# Tuning an antibody Fv against a DUF7683 protein

The target is a DUF7683 domain-containing protein from the Rhizobium/Agrobacterium group.

Target sequence: MQKVERYIASFEKTGSRLLIKKVRIPGDDLEYLKTIFAVKDDDPCMYDYYDLTEDLAEKLIERYGFEFSFSEFDYALGAEAV

Starting Fv, numbered sequentially along each chain: VH: QVQLQQPGTDLVKPGASVKLSCKASGYTFTYNYMHWVKQRPGQGLEWIGNINLRDGSTNQNEKFKNKATLTVDKSSSTAYMHLSSLTSEDSAVYYCAIGDFSGIYWGQGTTLTVSS VL: DIVMTQSQKFMSTSVGDRVSVTCKASQNIKNKLAWYQQKPGQSPKALIYSASNRASGVPDRFTGSGSGTDFTLTISDVQSEDLTEYFCEQGDSDPLTFGGGTKLEIK

The predicted pose of the binder on its target:
Amino acid sequence: MQKVERYIASFEKTGSRLLIKKVRIPGDDLEYLKTIFAVKDDDPCMYDYYDLTEDLAEKLIERYGFEFSFSEFDYALGAEAV
Amino acid sequence: QVQLQQPGTDLVKPGASVKLSCKASGYTFTYNYMHWVKQRPGQGLEWIGNINLRDGSTNQNEKFKNKATLTVDKSSSTAYMHLSSLTSEDSAVYYCAIGDFSGIYWGQGTTLTVSS
Amino acid sequence: DIVMTQSQKFMSTSVGDRVSVTCKASQNIKNKLAWYQQKPGQSPKALIYSASNRASGVPDRFTGSGSGTDFTLTISDVQSEDLTEYFCEQGDSDPLTFGGGTKLEIK
């Protein structure tokens, strides 16, 4: 398994849709993330990007204390090799 | 650093269709939006629309909804814009662009000439 | 659609001068304003995004300011290569819209 850092990326919802922020997910929490995202068959380690819905965001708030504003932003879970 | 490669020119006849390409490198292709912009000589810039490179969903300027169709091929890191029913008004330079918190990056542009 | 107005199409200046290009939005666009430079036959080059953030590799002499509806691009110590066209873009809402451009010319 490759070492990665995982994060929530924030995109402006309208207009330029700039990628404006990344917030790191602390620790190696792959097994938890697999319990809440629909993992792609060809991506068992979740190296690809996964869109966040409001329902998923509620779980991430509970676990990590993130803040979301879906009226202004779209969000996705991402991973980068370390 | 981001690089967006577009073919330099394309010459087509009225009534035909064309598929313009924009190939990205040096950037994480699949989690950003790619925008398409039209520039006619002596006229301003017009936003055609964008495509979410992650899932292929699009947002388009109503003016272009029946003219342009945006698609993406993630395996080749290439976005496409299909222009249909070409007229002389479609002669222009067409750009692709990507932006994030480090800057806004434009392709070189494809000069499309529609001529009989 | 949000109309972006650059009231001066041409501005005369000299190398070494300080010049300001203005851009006005027809409604509040917060800080969602970009400035571009475009030389003849070239693609636009981003100078400023989000009203005041300099893009990577852009010299310090380019400064963006303003918010809401009134925005300014200031070029201090104008260089000969700066004598070209500048335009603004709002990135707040669809459709994205551009100013008509301002050409800086030698005085």

All structures and outcomes here are computed predictions, not laboratory measurements.

## 1. Light-chain L96Y

Light-chain L96Y, in CDR-L3, is disfavored by the calculation. The leucine rests against target G15 and S16, and a larger, rigid ring may not fit so close to that loop. The variant cannot be placed reliably on the target, so this is only an inference. The starting Fv remains the working design.

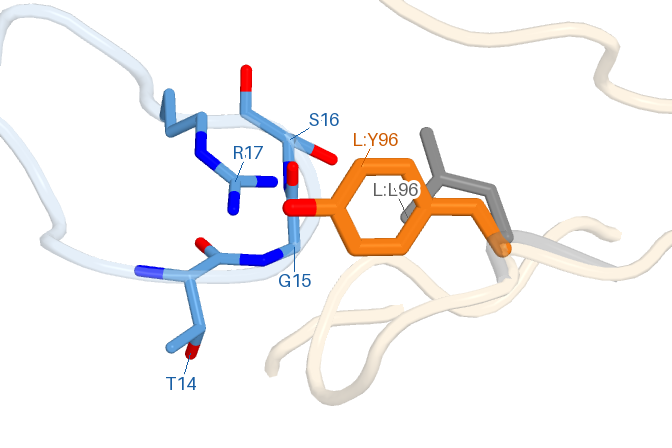
Light-chain L96Y laid onto the earlier pose, with the old side chain gray, the new one orange and target T14 to R17 blue. The close-ups each come from a single predicted structure, whose polar contacts are dashed; the text goes by what most predictions agree on, which may be fewer bonds.

## 2. Heavy-chain Y33W

In CDR-H1, heavy-chain Y33W gives a predicted gain and is kept. Both rings lie against target R17. The broader indole probably offers more surface to the arginine's flat, positively charged end.

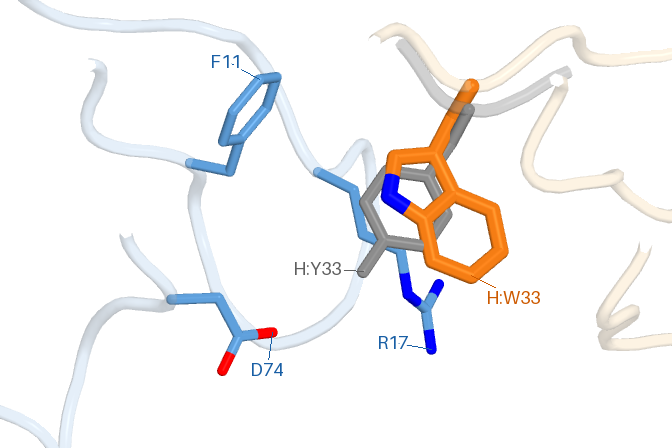
Heavy-chain Y33W with target F11, R17 and D74.

## 3. Heavy-chain N32I/G99D

Heavy-chain N32I/G99D comes out far behind in the prediction and is dropped. Beforehand, N32 in CDR-H1 grazes target F11 and R17, and G99 in CDR-H3 grazes target L18 and L19. The variant has no dependable modelled position. A charge beside those leucines could be costly, but so could losing the asparagine.

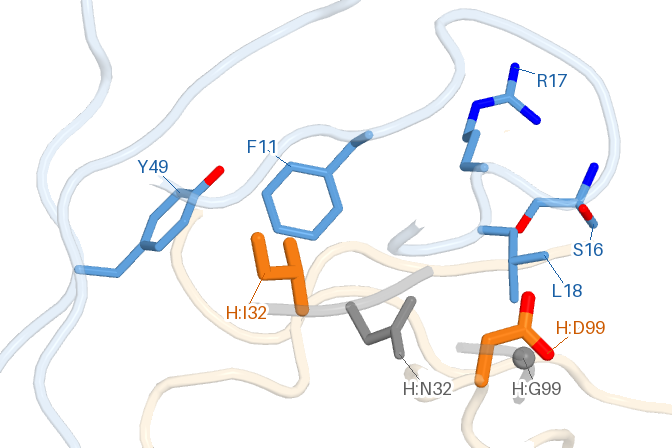
Heavy-chain N32I/G99D with target F11, S16, R17, L18 and Y49.

## 4. Heavy-chain F101L

The calculation favors heavy-chain F101L, in CDR-H3, which joins the working design. Phenylalanine contacts target L19, I20 and K22 and makes a backbone hydrogen bond with L19. Leucine extends the packing to target K21 but lacks that bond, and heavy-chain D100 loses contact with target L19. This mixed exchange does not clearly explain the gain.

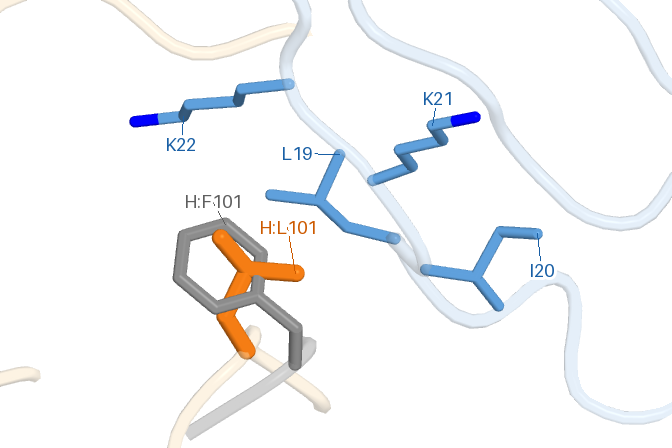
Heavy-chain F101L with target L19 to K22.

## 5. Heavy-chain N52R/I104L

Heavy-chain N52R/I104L comes out ahead in the prediction, and both replacements stay. Position 52 in CDR-H2 has no consistent target contact either way. Position 104 in CDR-H3 brushes target L18, and now S16 too.

Elsewhere, heavy-chain Y27 meets target Y47, heavy-chain N32 hydrogen-bonds to the target R17 backbone, and light-chain E89 hydrogen-bonds to target S16, while some packing against target K22 and E12 disappears. The benefit may be indirect, and neither replacement can claim it alone.

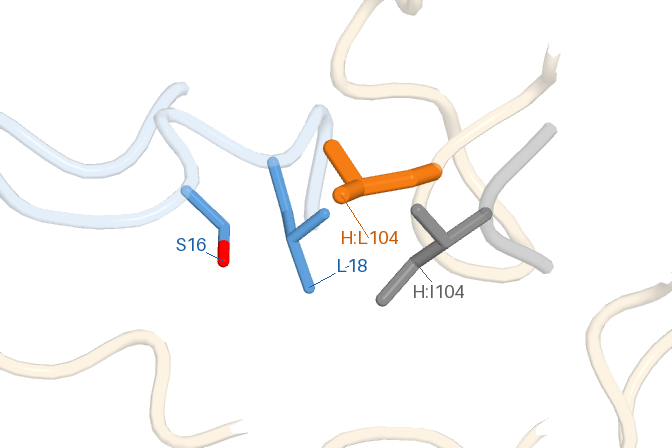
Heavy-chain I104L with target S16 and L18.

## 6. Light-chain D94N

Light-chain D94N, in CDR-L3, brings a predicted loss and is discarded. Aspartate forms a salt bridge with target R17, whereas asparagine only skims target G15. The two side chains are similar in size, so the negative charge is probably what matters.

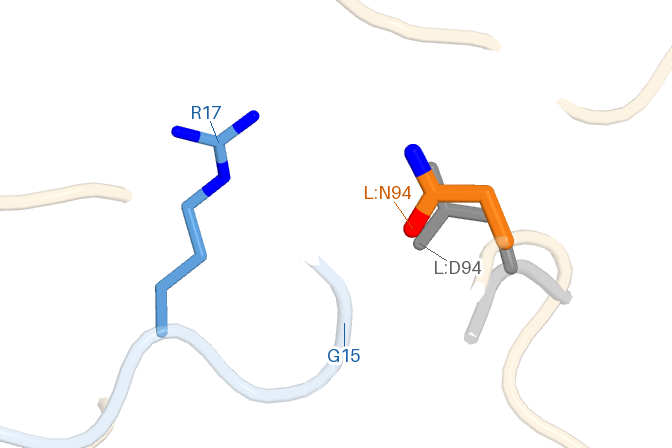
Light-chain D94N with target G15 and R17.

## 7. Light-chain E89T/D94P/L96I

With light-chain E89T/D94P/L96I, all in CDR-L3, the variant falls behind in the prediction. The shorter T89 loses the hydrogen bond to target S16, P94 cannot form the salt bridge to target R17, and I96 packs against target G15 but no longer S16. Light-chain D92 also loses its bond to target T14. Any of these could contribute, and the working design stands.

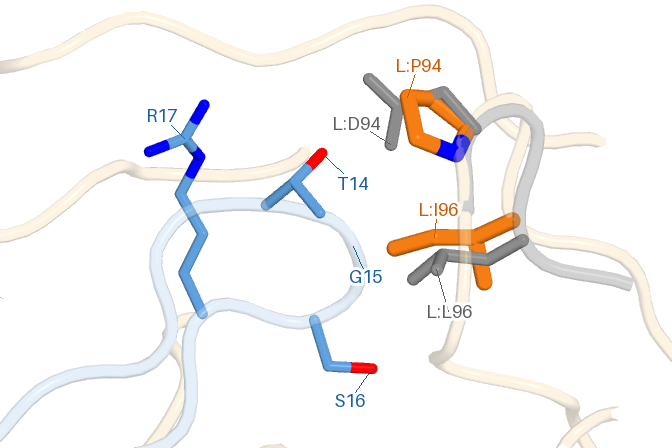
Light-chain D94P/L96I with target T14 to R17.

## 8. Heavy-chain L104P

The calculation disfavors heavy-chain L104P, so leucine stays. Its faint contacts with target S16 and L18 vanish, along with the contacts that heavy-chain Y27, heavy-chain N32 and light-chain E89 gained in variant 5. Proline restricts the backbone and may reshape the base of CDR-H3, which would let a peripheral residue affect distant contacts.

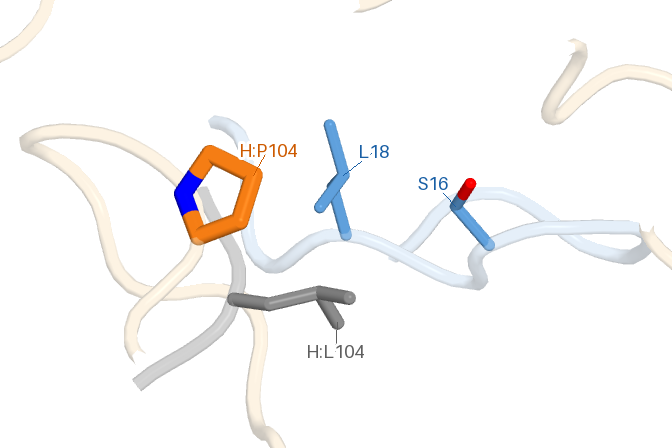
Heavy-chain L104P with target S16 and L18.

## 9. Heavy-chain R54Y/L101F

Heavy-chain R54Y/L101F yields a predicted gain and becomes the working design. In CDR-H2, Y54 trades a salt bridge with target D51 for packing against that residue and a hydrogen bond to its backbone. F101 spans target L19 to K22, where leucine by now covers only L19 and I20. Heavy-chain T30, Y31 and N59 gain packing against target D48, Y75 and R17, respectively.

Since leucine is favored in variant 4, the returning phenylalanine may either suit its new surroundings or simply ride along with Y54.

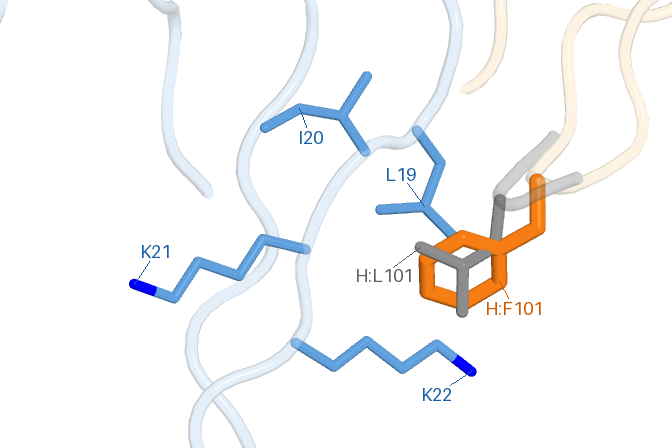
Heavy-chain L101F with target L19 to K22.

## 10. Heavy-chain F29S/G99M/F101I

Heavy-chain F29S/G99M/F101I produces a large predicted loss and is set aside. S29 in CDR-H1 and M99 make firmer contact with target Y49 and S16, respectively. I101 gains a backbone bond to target L19 but gives up K21 and K22, while heavy-chain T30 and Y31 lose target D48 and Y75. Closer contact at a replaced residue can come with losses elsewhere, perhaps because the loops shift.

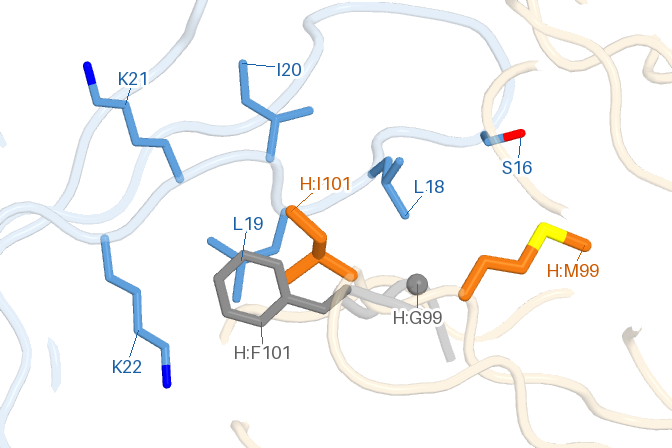
Heavy-chain G99M/F101I with target S16 and L18 to K22.

## 11. Light-chain N53T/D92N

Light-chain N53T/D92N leaves the prediction essentially level and is not adopted. Position 53 in CDR-L2 has no stable target contact before or after. Position 92 in CDR-L3 keeps its backbone hydrogen bond to target T14, which apparently needs no charge.

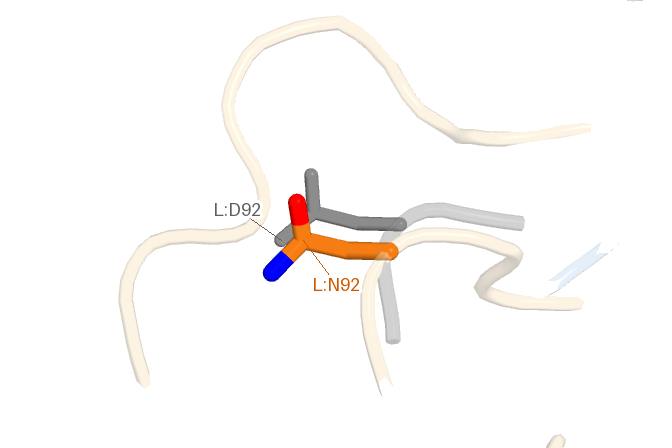
Light-chain D92N, with no target residue close enough to draw.

## 12. Heavy-chain W33D/light-chain D94N

Heavy-chain W33D/light-chain D94N is strongly disfavored by the calculation, and neither is kept. Target R17 gains a salt bridge with heavy-chain D33, loses the one with light-chain D94, and now sits near the like charge of heavy-chain R52. Contacts with target D48 and Y75 also lapse. D94N alone causes a smaller loss in an earlier design, suggesting that removing the indole adds to the cost.

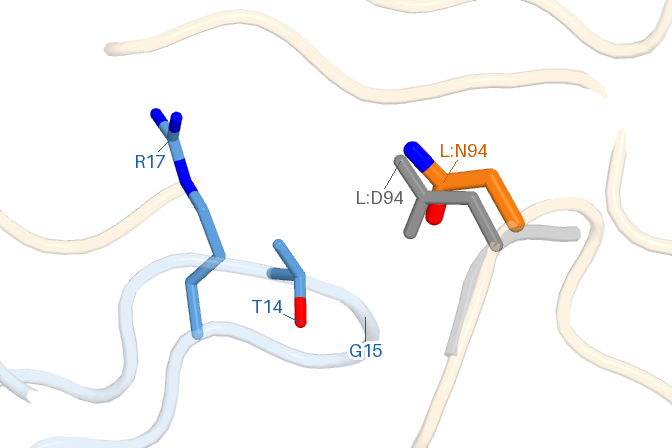
Light-chain D94N with target T14, G15 and R17.

## 13. Heavy-chain L53P with light-chain N53T/D92N

Combining heavy-chain L53P with light-chain N53T/D92N comes out ahead in the prediction, and all three carry forward. Neither chain's position 53 steadily contacts the target, and light-chain N92 retains the bond to target T14.

The light-chain pair is neutral in variant 11, which points to the proline, at least in this combination. It may set CDR-H2 in a useful shape, since neighbouring heavy-chain R52 now forms a salt bridge with target D74. Heavy-chain G99 also gains a backbone bond to target L19, and heavy-chain K74 no longer sits near the like charge of target K40.

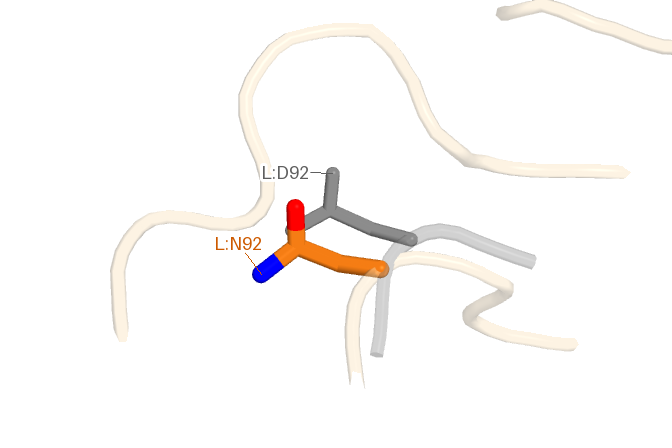
Light-chain D92N, with no target residue within drawing range.

## 14. Heavy-chain Y54K/light-chain G91A

For heavy-chain Y54K/light-chain G91A, the predicted loss is large, and the working design is unchanged. Lysine forms a salt bridge with target D51 but gives up the ring's packing against target Y50 and D51 and its bond to the D51 backbone. In CDR-L3, alanine loses glycine's backbone hydrogen bond with target S16, possibly because its methyl group prevents a close approach. The two effects cannot be separated.

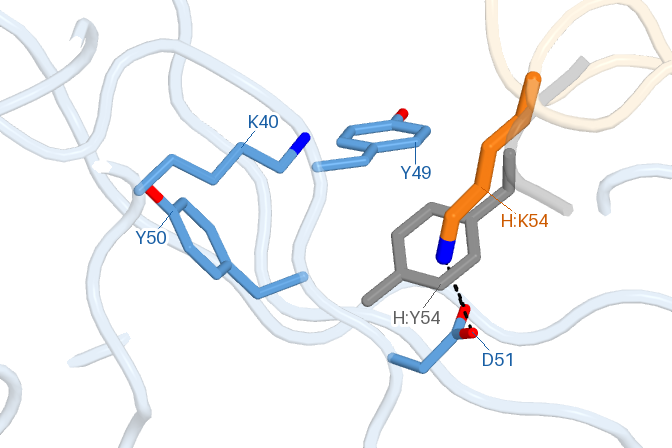
Heavy-chain Y54K with target K40, Y49, Y50 and D51.

## 15. Heavy-chain R52N

Heavy-chain R52N lands far behind in the prediction, so arginine stays. The shorter, neutral asparagine loses the salt bridge to target D74, and heavy-chain T28 and T30 lose their hold on target D48. R52 has no steady partner when first introduced, so its role seems to depend on the replacements around it.

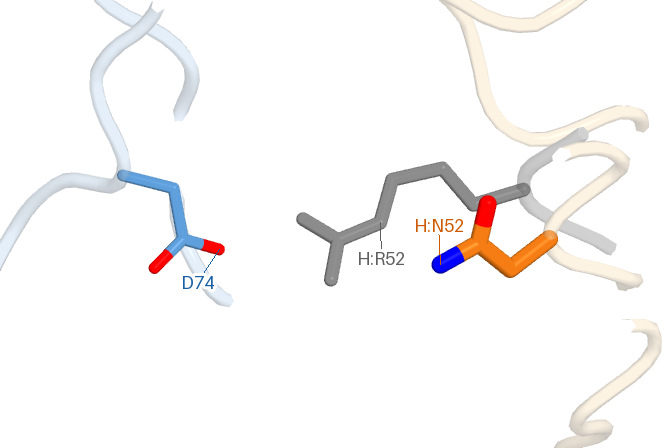
Heavy-chain R52N with target D74.

## 16. Heavy-chain R52N/Y54R/G99Y

Heavy-chain R52N/Y54R/G99Y is heavily disfavored by the calculation and is dropped. The bridge to target D74 disappears again. R54 pairs with target D51 and lies against Y49, replacing tyrosine's contacts, while Y99 keeps the backbone bond to target L19 and adds packing against S16 and L18. R52N alone causes a large loss, so this says little about the other two.

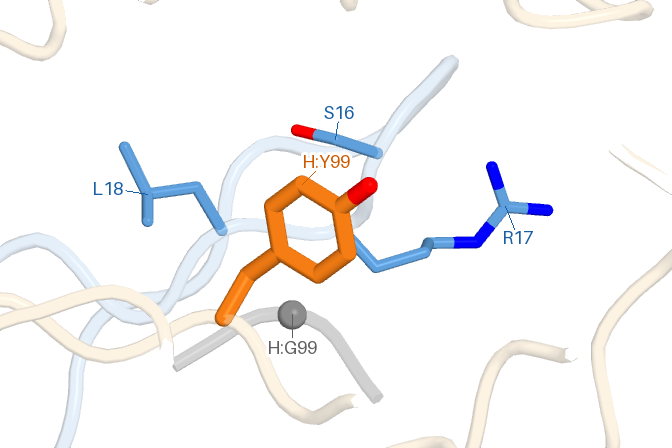
Heavy-chain G99Y with target S16, R17 and L18.

## 17. Heavy-chain N50R/G99E

Heavy-chain N50R/G99E gives a large predicted loss and is not retained. In the working design, N50 in CDR-H2 lightly touches target G15 and R17, and G99 bonds to the target L19 backbone. The variant's placement is too uncertain to read contacts from. Repulsion from target R17 and crowding at heavy-chain position 99 are both plausible.

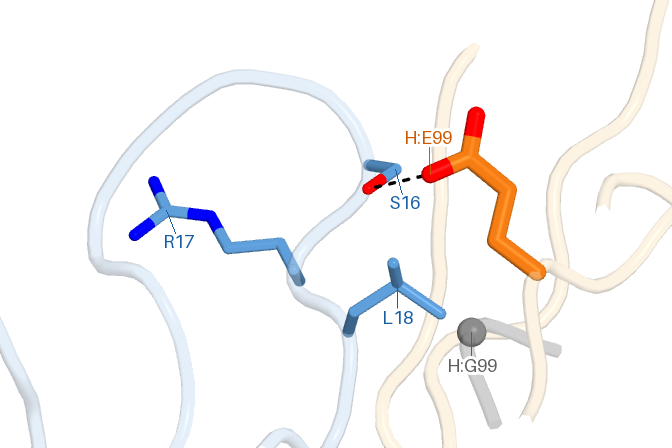
Heavy-chain G99E with target S16, R17 and L18.

## 18. Heavy-chain G99I/light-chain N92Q

Heavy-chain G99I/light-chain N92Q trails far behind in the prediction and is discarded. Isoleucine loses the backbone bond to target L19, and glutamine the one to target T14, leaving only glancing contacts. Light-chain E89 also loses its bond to target S16. A branched side chain in place of glycine may push the target loop away, though the glutamine could share the blame.

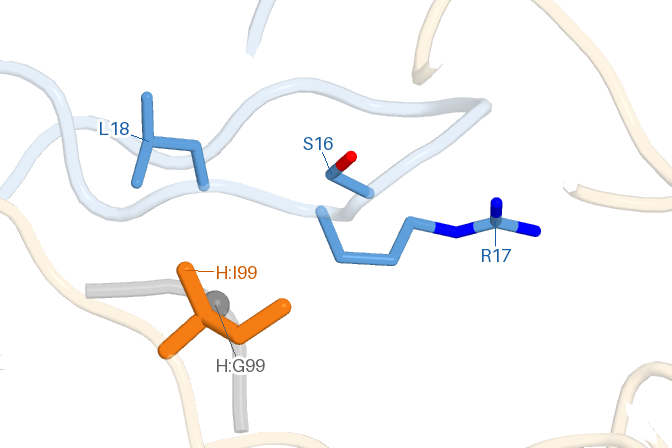
Heavy-chain G99I with target S16, R17 and L18.

## The resulting design

Variant 13 is the best overall and comes out far ahead of the starting Fv, with a confidently predicted interface. It carries heavy-chain Y33W/N52R/L53P/R54Y/I104L and light-chain N53T/D92N.

Final sequence: VH: QVQLQQPGTDLVKPGASVKLSCKASGYTFTYNWMHWVKQRPGQGLEWIGNIRPYDGSTNQNEKFKNKATLTVDKSSSTAYMHLSSLTSEDSAVYYCAIGDFSGLYWGQGTTLTVSS VL: DIVMTQSQKFMSTSVGDRVSVTCKASQNIKNKLAWYQQKPGQSPKALIYSASTRASGVPDRFTGSGSGTDFTLTISDVQSEDLTEYFCEQGNSDPLTFGGGTKLEIK

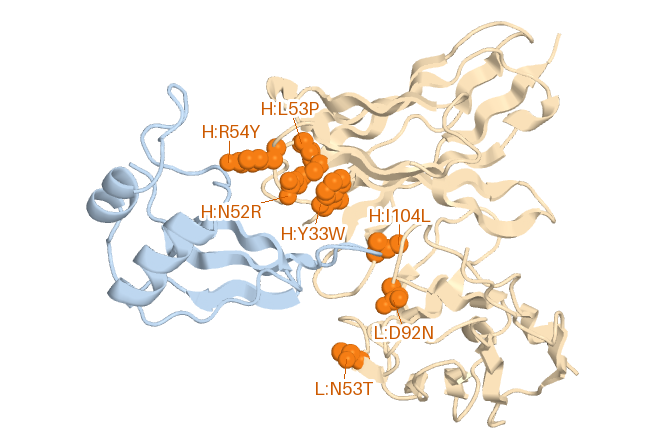
The final complex, with the target pale blue, the Fv pale orange and side chains that differ from the start as orange spheres.

## What this target wants

The predictions favor a close fit around the target loop from T14 to L19. Target R17 is best served by a broad aromatic ring at heavy-chain 33 and a negative charge at light-chain 94. Target S16 takes hydrogen bonds from heavy-chain H35 and light-chain E89 and G91, with leucine at light-chain 96 packed alongside. Target L19 to K22 suits a hydrophobic side chain at heavy-chain 101, where both leucine and phenylalanine appear in favored variants.

At the target's acidic and aromatic patch, the calculation prefers heavy-chain arginine at 52 facing target D74, proline beside it at 53, and tyrosine at 54 against target Y50 and D51. Heavy-chain T28, T30 and Y31, never replaced, add contacts around target D48, Y49 and Y75.

The predictions argue against removing the charge at heavy-chain 52 or light-chain 94, and against tyrosine at light-chain 96 or proline at heavy-chain 104. They also favor keeping glycine at heavy-chain 99 and light-chain 91, where the antibody backbone meets the target's. Every variant that replaces either falls far behind, although each carries other replacements too.